Mutating an antibody Fv against a cyanobacterial helix-turn-helix protein

The target is a helix-turn-helix (HTH) protein from Cyanophyceae: MMKTSKPQQTQATVLKQIRETLSLTQFEFAAKTGISLSTIQRAESGQREPNLSYEQWKKFTSIARQAGFDPEKLPDRLSEKVAI

The starting antibody Fv is: VH: EVQLVQSGAEVKKPGSSVKVSCKASGGTISNYAINWVRQAPGQGLEWMGGILPIYGRINYAQKFQGRVTITADESTSTAYMELSSLRSEDTAVYFCARGESSSASEWDIWGQGTMVTVSS VL: QSVLTQPPSASGTPGLRVTISCSGSSSNIGLGLVNWYQHLPGTAPKLLIHSNNKRPSGVPDRFSGSKSGTSASLAISGLQSEDEADYYCAALDINSPGVVFGGGTKLTVL

Predicted complex (target, then binder):
Amino acid sequence: MMKTSKPQQTQATVLKQIRETLSLTQFEFAAKTGISLSTIQRAESGQREPNLSYEQWKKFTSIARQAGFDPEKLPDRLSEKVAI
Amino acid sequence: EVQLVQSGAEVKKPGSSVKVSCKASGGTISNYAINWVRQAPGQGLEWMGGILPIYGRINYAQKFQGRVTITADESTSTAYMELSSLRSEDTAVYFCARGESSSASEWDIWGQGTMVTVSS
Amino acid sequence: QSVLTQPPSASGTPGLRVTISCSGSSSNIGLGLVNWYQHLPGTAPKLLIHSNNKRPSGVPDRFSGSKSGTSASLAISGLQSEDEADYYCAALDINSPGVVFGGGTKLTVL
Repeated sequence: MMKTSKPQQTQATVLKQIRETLSLTQFEFAAKTGISLSTIQRAESGQREPNLSYEQWKKFTSIARQAGFDPEKLPDRLSEKVAI
Repeated sequence: EVQLVQSGAEVKKPGSSVKVSCKASGGTISNYAINWVRQAPGQGLEWMGGILPIYGRINYAQKFQGRVTITADESTSTAYMELSSLRSEDTAVYFCARGESSSASEWDIWGQGTMVTVSS
Repeated sequence: QSVLTQPPSASGTPGLRVTISCSGSSSNIGLGLVNWYQHLPGTAPKLLIHSNNKRPSGVPDRFSGSKSGTSASLAISGLQSEDEADYYCAALDINSPGVVFGGGTKLTVL
């Protein structure tokens, strides 16, 4: 169903929402998770789903919990934009 | 072991400001999110904002944006919350809270509360 | 008009079980961890349940939490008179952003 729309704010990807909740730059988030900066940048822009190692996944889920997210309930893709 | 000790009760006039302190005793506030929660008489708990870890970013509840300022002094292990342009509906007990971890909402260490009364 | 909806009151009989509900949305309980606080008037709130269903040290095992979809529930079994208190759910809300509380539930033990 088509809806009449007006300009809306850009939805942030799941990965960006977690990082910003922690008040971390992309560089600092890369350091804490072990995910490369370029991978974070592409995931946050929605360009590419990151391919995480087991160690990166463990660090990421720890960070997600600190931010108040439930890792078991996040969307299946970290590069997916969250519907508001 | 770690305790948060808040400043004493305040009585304020409408239009003034109040600054509440929250000092960590037996511990530190470095690397922790210190959050501020208030409760007006007969009302529920309401999050006002908090300082997130180490990099100094502050998140404010939209309701208080522009009136609340949250700061921290790591050298004295003290966080501060200042609320300006006070009105009678700002009469409340103000709490600071911290988790053992840096969790955004898992707070197991709370200050004793600071009563702020706004009356004309 | 809390973002998270709780019944304003609940009552239970000593020794029996009571549950307190917390209803939210996909932007809070759906994506976030739920915490529960017990608040006795005149004191600071106490963390009762964290991470949906985990008890901090010192919280009796008769307190339990659960989450399903966009709703959460606190259960108190073996109800005691000292359980008479206000109970609040809390979670991250990505739209605020920040922490949101339920409106609170006043539990009376009869």

The site centers on target Arg65 to Asp70, where a helix runs into a loop. Light Leu31 and Leu33 and heavy Ala104 form backbone hydrogen bonds along this stretch, while light Asn52 and Lys67 engage Asp70. Heavy CDR-H2 covers target Leu22 to Leu24. Numbering is sequential along each chain, and residues labeled neither heavy nor light are the target's.

All structures and binding outcomes here are computed predictions, not measurements. Each variant is compared with the parent sequence, the best design up to that point.

Predicted affinity for heavy R57Y + light N52L is severely compromised. In the parent, heavy Arg57 rests against Ser23 and light Asn52 hydrogen bonds to Asp70. Leucine cannot make that bond, but the variant has no reliable docked structure, and either mutation could be responsible.

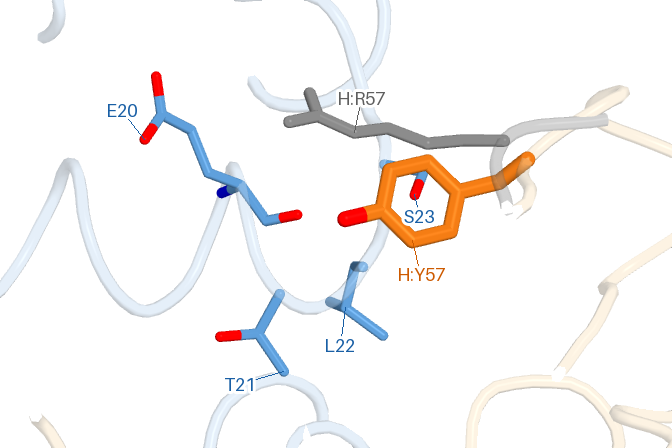
Heavy R57Y is overlaid on the parent pose near Thr21, Leu22 and Ser23, with the old side chain gray, the new one orange and target residues blue. In every panel, a dashed line is a polar contact in that particular model; only those that persist from model to model count as bonds in the text.

The light L33I variant shows reduced predicted binding. Light Leu33, in CDR-L1, lies along Arg65, Gly68, Phe69 and Asp70. Isoleucine keeps the backbone hydrogen bond to Gly68 but loses the packing there, and a new bond from heavy Tyr55 to Gln66 does not compensate. Branching closer to the backbone probably fits this loop less well.

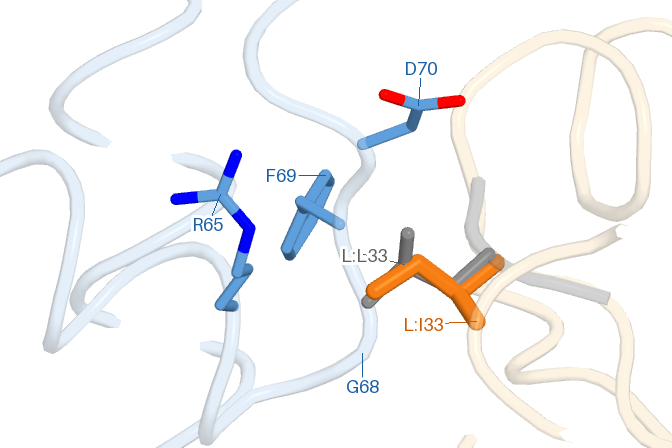
Light L33I is shown with Arg65, Gly68, Phe69 and Asp70.

Heavy Y55F + light G32R, set against the parent sequence, is a weaker binder in the model. Heavy Phe55 keeps tyrosine's contacts with Leu24 and Glu28. Light Arg32 reaches Gly68 and Phe69, which glycine only grazes, but light Leu92 and Ile94 lose their hold there. The arginine may crowd them out, though the lost hydroxyl could also matter.

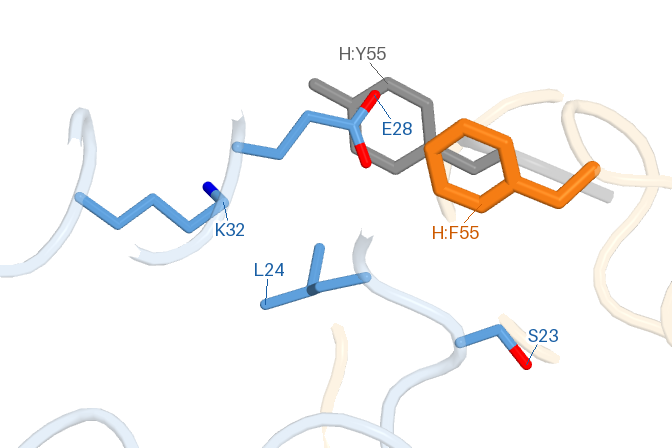
Heavy Y55F is shown with Leu24, Glu28 and Lys32.

There is reason to expect that heavy A104P weakens binding. Heavy Ala104, in CDR-H3, makes a backbone hydrogen bond with Gln66. Proline contacts Ala67 and Gly68 but loses that bond, plausibly because its ring removes the amide hydrogen and constrains the backbone.

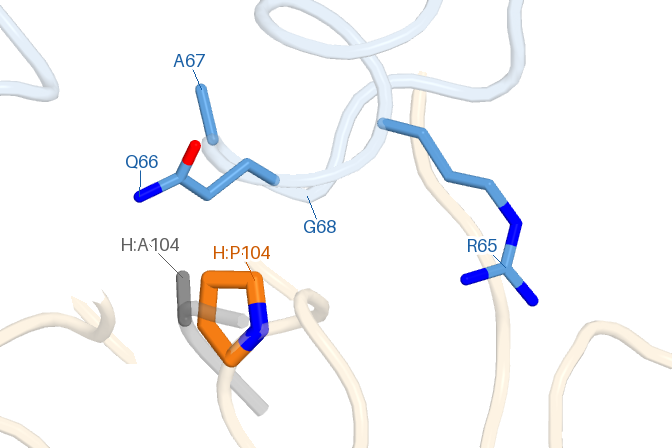
Heavy A104P is shown with Gln66, Ala67 and Gly68.

Computed affinity for light L33G + L92A falls sharply. Both leucines cover Gly68 and Phe69 in the parent, and the variant cannot be placed with confidence. Shortening both probably strips too much nonpolar surface from the center of the site.

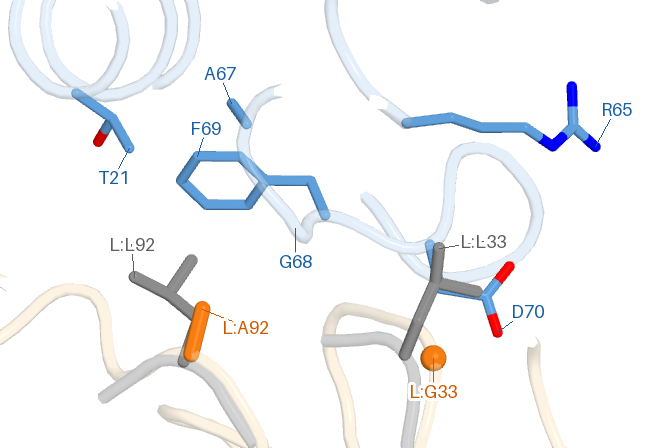
Light L33G + L92A is overlaid on the parent pose near Arg65, Gly68 and Phe69.

The light L31G + L33Y variant shows greatly reduced predicted binding. Light Leu31 normally touches Leu74 and pairs its backbone with Asp70. No dependable pose emerges; glycine may loosen CDR-L1, or tyrosine may be too bulky for the space light Leu33 fills.

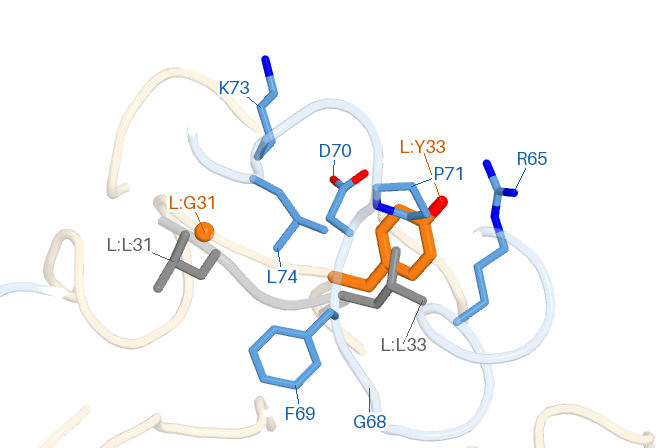
Light L31G + L33Y is overlaid on the parent pose near Gly68, Asp70 and Leu74.

Heavy Y55D + light N52I is predicted to be a much weaker binder than the parent sequence, with an uncertain pose. Aspartate replaces a ring lying against Leu24 and Glu28, and might repel the glutamate. Isoleucine, like leucine before it, cannot supply light Asn52's hydrogen bond to Asp70.

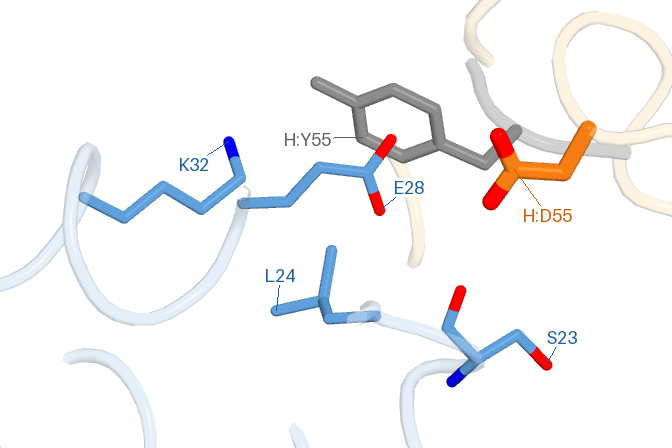
Heavy Y55D is shown with Leu24, Glu28 and Lys32.

There is reason to expect that light G32M + N95Y strengthens binding, and both mutations enter the parent sequence. Light Met32 settles against Phe69, which light Leu31 now also touches, while light Leu92 releases Gly68 and Phe69. Light Tyr95 contacts Ile84 as asparagine did. A flexible, nonpolar methionine should suit an aromatic ring, but this pair alone cannot assign the credit.

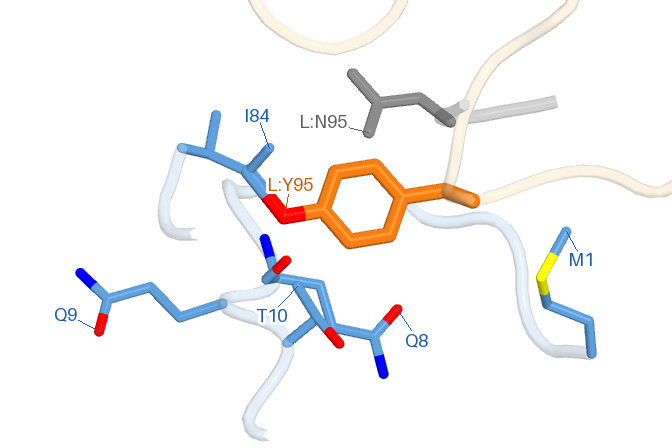
Light N95Y is shown with Gln8, Thr10 and Ile84.

Predicted affinity for heavy A104V is improved, and the mutation is carried forward. Valine keeps the backbone bond to Gln66 and the contact with Ala67 that alanine makes in the current parent, and heavy Ser102 gains contact with Gln66. Unlike proline, valine probably adds nonpolar bulk without disturbing the backbone pairing.

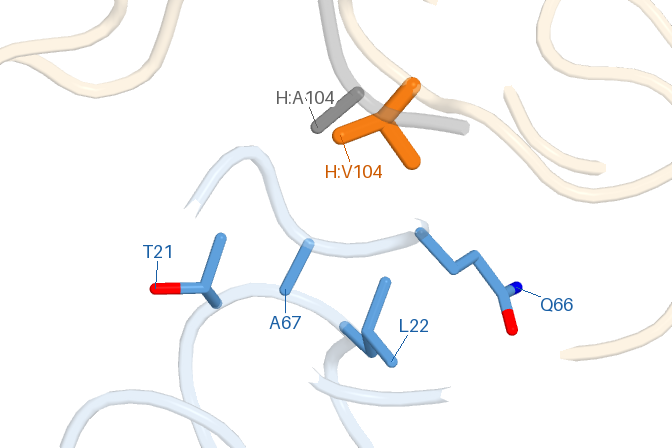
Heavy A104V is shown with Leu22, Gln66 and Ala67.

The light L92W variant shows reduced binding in the model. Light Leu92, in CDR-L3, now only brushes Thr21, Ala67 and Gly68. Tryptophan presses against Thr21, the pose shifts, and heavy Arg57 trades its hydrogen bond to the Thr21 backbone for one to Ser23. The large ring seems to fit only by displacing the antibody.

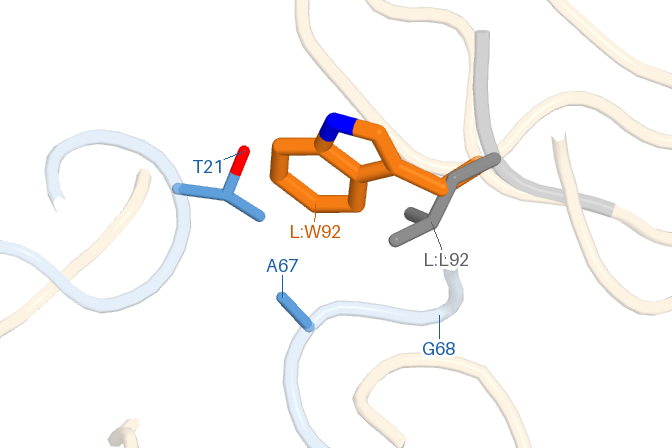
Light L92W is shown with Thr21, Ala67 and Gly68.

Light I94L + Y95N is predicted to be a stronger binder and becomes the parent sequence. Light Leu94 keeps isoleucine's contact with Ile84 and also reaches Gln17, while the restored light Asn95 only skims Ile84. Leucine's reach may explain the gain, and tyrosine appears dispensable.

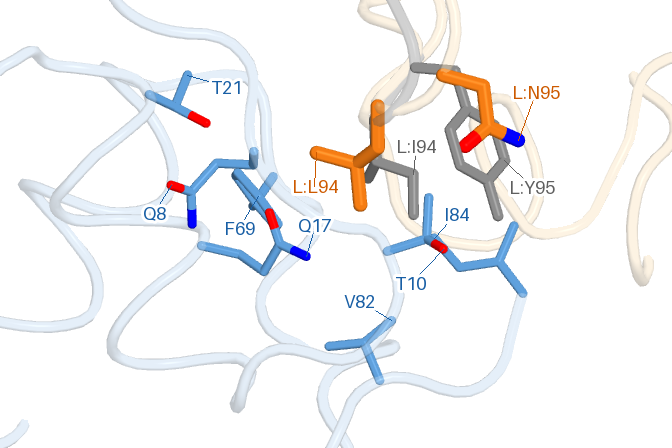
Light I94L + Y95N is shown with Gln17, Phe69 and Ile84.

There is reason to expect that light M32G makes binding much weaker. Removing the side chain leaves only glancing contact with Gly68 and Phe69, and new CDR-H2 contacts with Ser23 and Glu28 do not make up for it. This lone reversion isolates light Met32, whose coverage of the loop appears important.

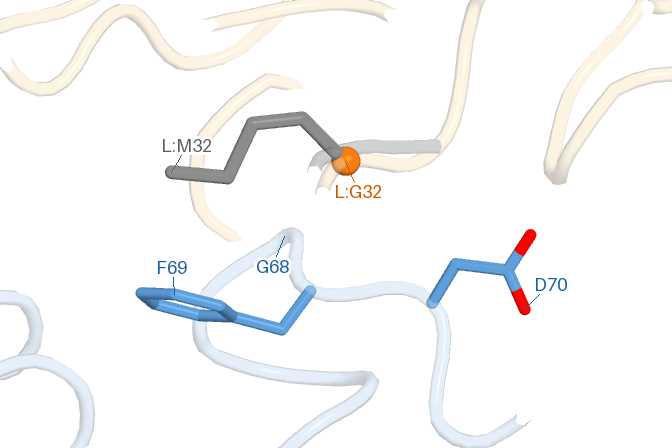
Light M32G is shown with Gly68, Phe69 and Asp70.

Modelled affinity for heavy P53F + light L33V is heavily compromised. Heavy Pro53 is marginally in touch with Met2, and phenylalanine finds no lasting partner. Light Val33 retains the Gly68 backbone bond but no longer reaches Arg65 or Phe69. Valine may be too short, although the loss of proline could also reshape CDR-H2.

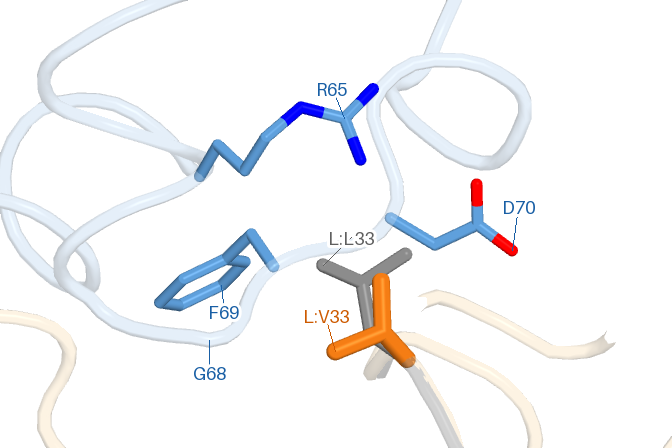
Light L33V is shown with Arg65, Gly68 and Phe69.

The heavy N59D + light M32D variant shows far lower predicted binding and no trustworthy pose. Heavy Asn59 sits at the fringe, near Ser5, whereas light Met32 covers Gly68 and Phe69. The likelier cause is replacing that nonpolar cover with a negative charge close to Asp70.

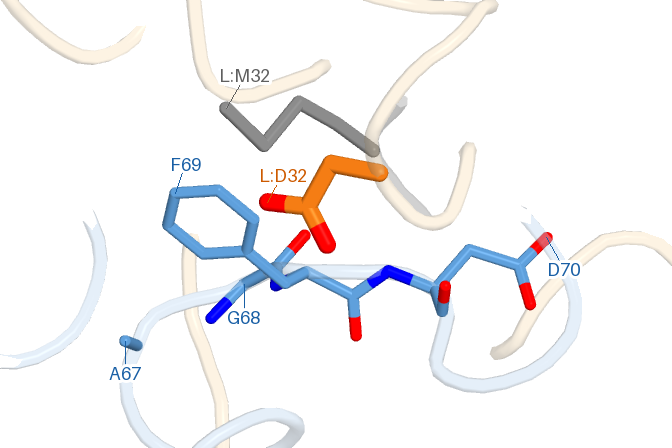
Light M32D is overlaid on the parent pose near Gly68, Phe69 and Asp70.

Heavy G56D + N59S is a roughly equivalent binder in the model, so the parent sequence stays. Heavy Asp56 preserves glycine's backbone bond with Lys3 and adds contact with Met1 and Met2, while heavy Ser59 remains peripheral. Light Leu94 loses Ile84, which may offset any gain.

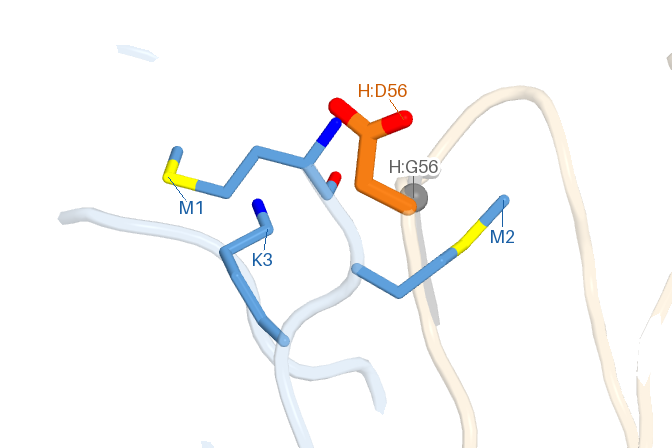
Heavy G56D is shown with Met1, Met2 and Lys3.

There is reason to expect that light M32A + L94I makes binding far weaker. Like glycine, light Ala32 hardly reaches Gly68 and Phe69. Light Ile94 keeps Ile84 but exchanges Gln17 for Phe69. Losing methionine could be enough to explain the drop, so isoleucine's share is unclear.

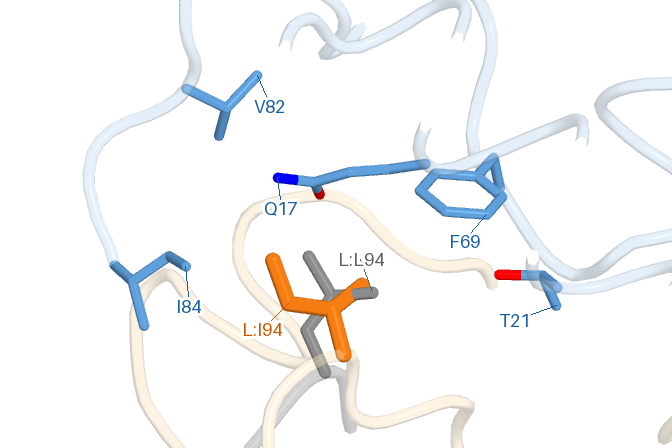
Light L94I is shown with Gln17, Phe69 and Ile84.

Predicted affinity for heavy G56L + S105R is much diminished. Heavy Ser105 only grazes Gly68, whereas arginine lies against it and Arg65 and hydrogen bonds to the Arg65 backbone. Heavy Leu56, however, loses the Lys3 backbone bond that both glycine and aspartate make. That loss may dominate, or the neighboring positive charges may be unfavorable.

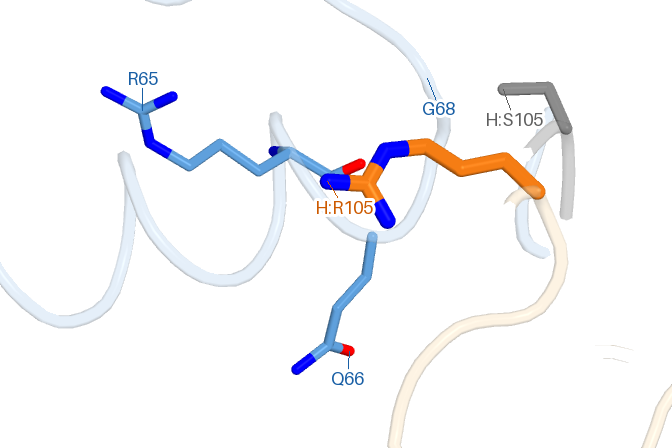
Heavy S105R is shown with Arg65, Gln66 and Gly68.

The heavy S102R + light S27R variant shows essentially unchanged predicted binding and is not kept. Heavy Arg102 turns a faint contact with Gln66 into packing and a hydrogen bond, light Arg27 touches Ile84 as serine does, and light Leu92 gains Gly68. The contacts do not explain why these additions bring no benefit.

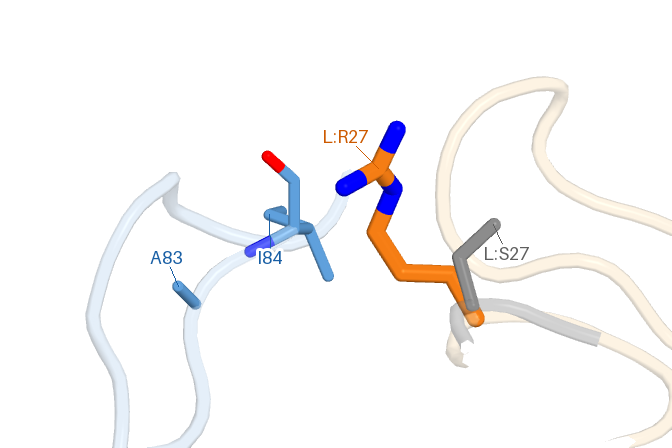
Light S27R is shown with Ala83 and Ile84.

The best design carries heavy A104V and light G32M + I94L. It has a confidently modelled interface and is predicted to bind far better than the starting antibody.

Its sequence is: VH: EVQLVQSGAEVKKPGSSVKVSCKASGGTISNYAINWVRQAPGQGLEWMGGILPIYGRINYAQKFQGRVTITADESTSTAYMELSSLRSEDTAVYFCARGESSSVSEWDIWGQGTMVTVSS VL: QSVLTQPPSASGTPGLRVTISCSGSSSNIGLMLVNWYQHLPGTAPKLLIHSNNKRPSGVPDRFSGSKSGTSASLAISGLQSEDEADYYCAALDLNSPGVVFGGGTKLTVL

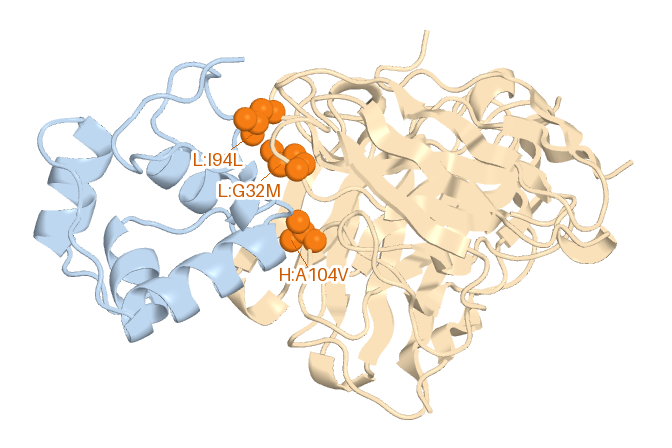
The final complex is shown with the target pale blue, the binder pale orange and side chains that differ from the start as orange spheres.

For this target, the predictions favor nonpolar cover over Gly68 and Phe69, with methionine at light 32 and leucine at light 33. They favor valine at heavy 104, beside Ala67, and, less certainly, leucine at light 94, between Gln17 and Ile84. Around these, the best model retains backbone hydrogen bonds from heavy 104 to Gln66, light 33 to Gly68, light 31 to Asp70, and heavy 56 and 58 to the target's N-terminal segment. It also keeps polar light Asn52 and positive light Lys67 at Asp70, and heavy Tyr55 and Arg57 over Leu22 to Leu24, though none of these four is mutated alone.

The predictions disfavor glycine at light 32, isoleucine at light 33, tryptophan at light 92 and proline at heavy 104. Paired mutations also caution against alanine or a charge at light 32, other replacements of light Leu33, and nonpolar residues at light 52. Extra contacts around the rim do not reliably improve predicted binding, and they do not rescue a poorer fit at the central loop.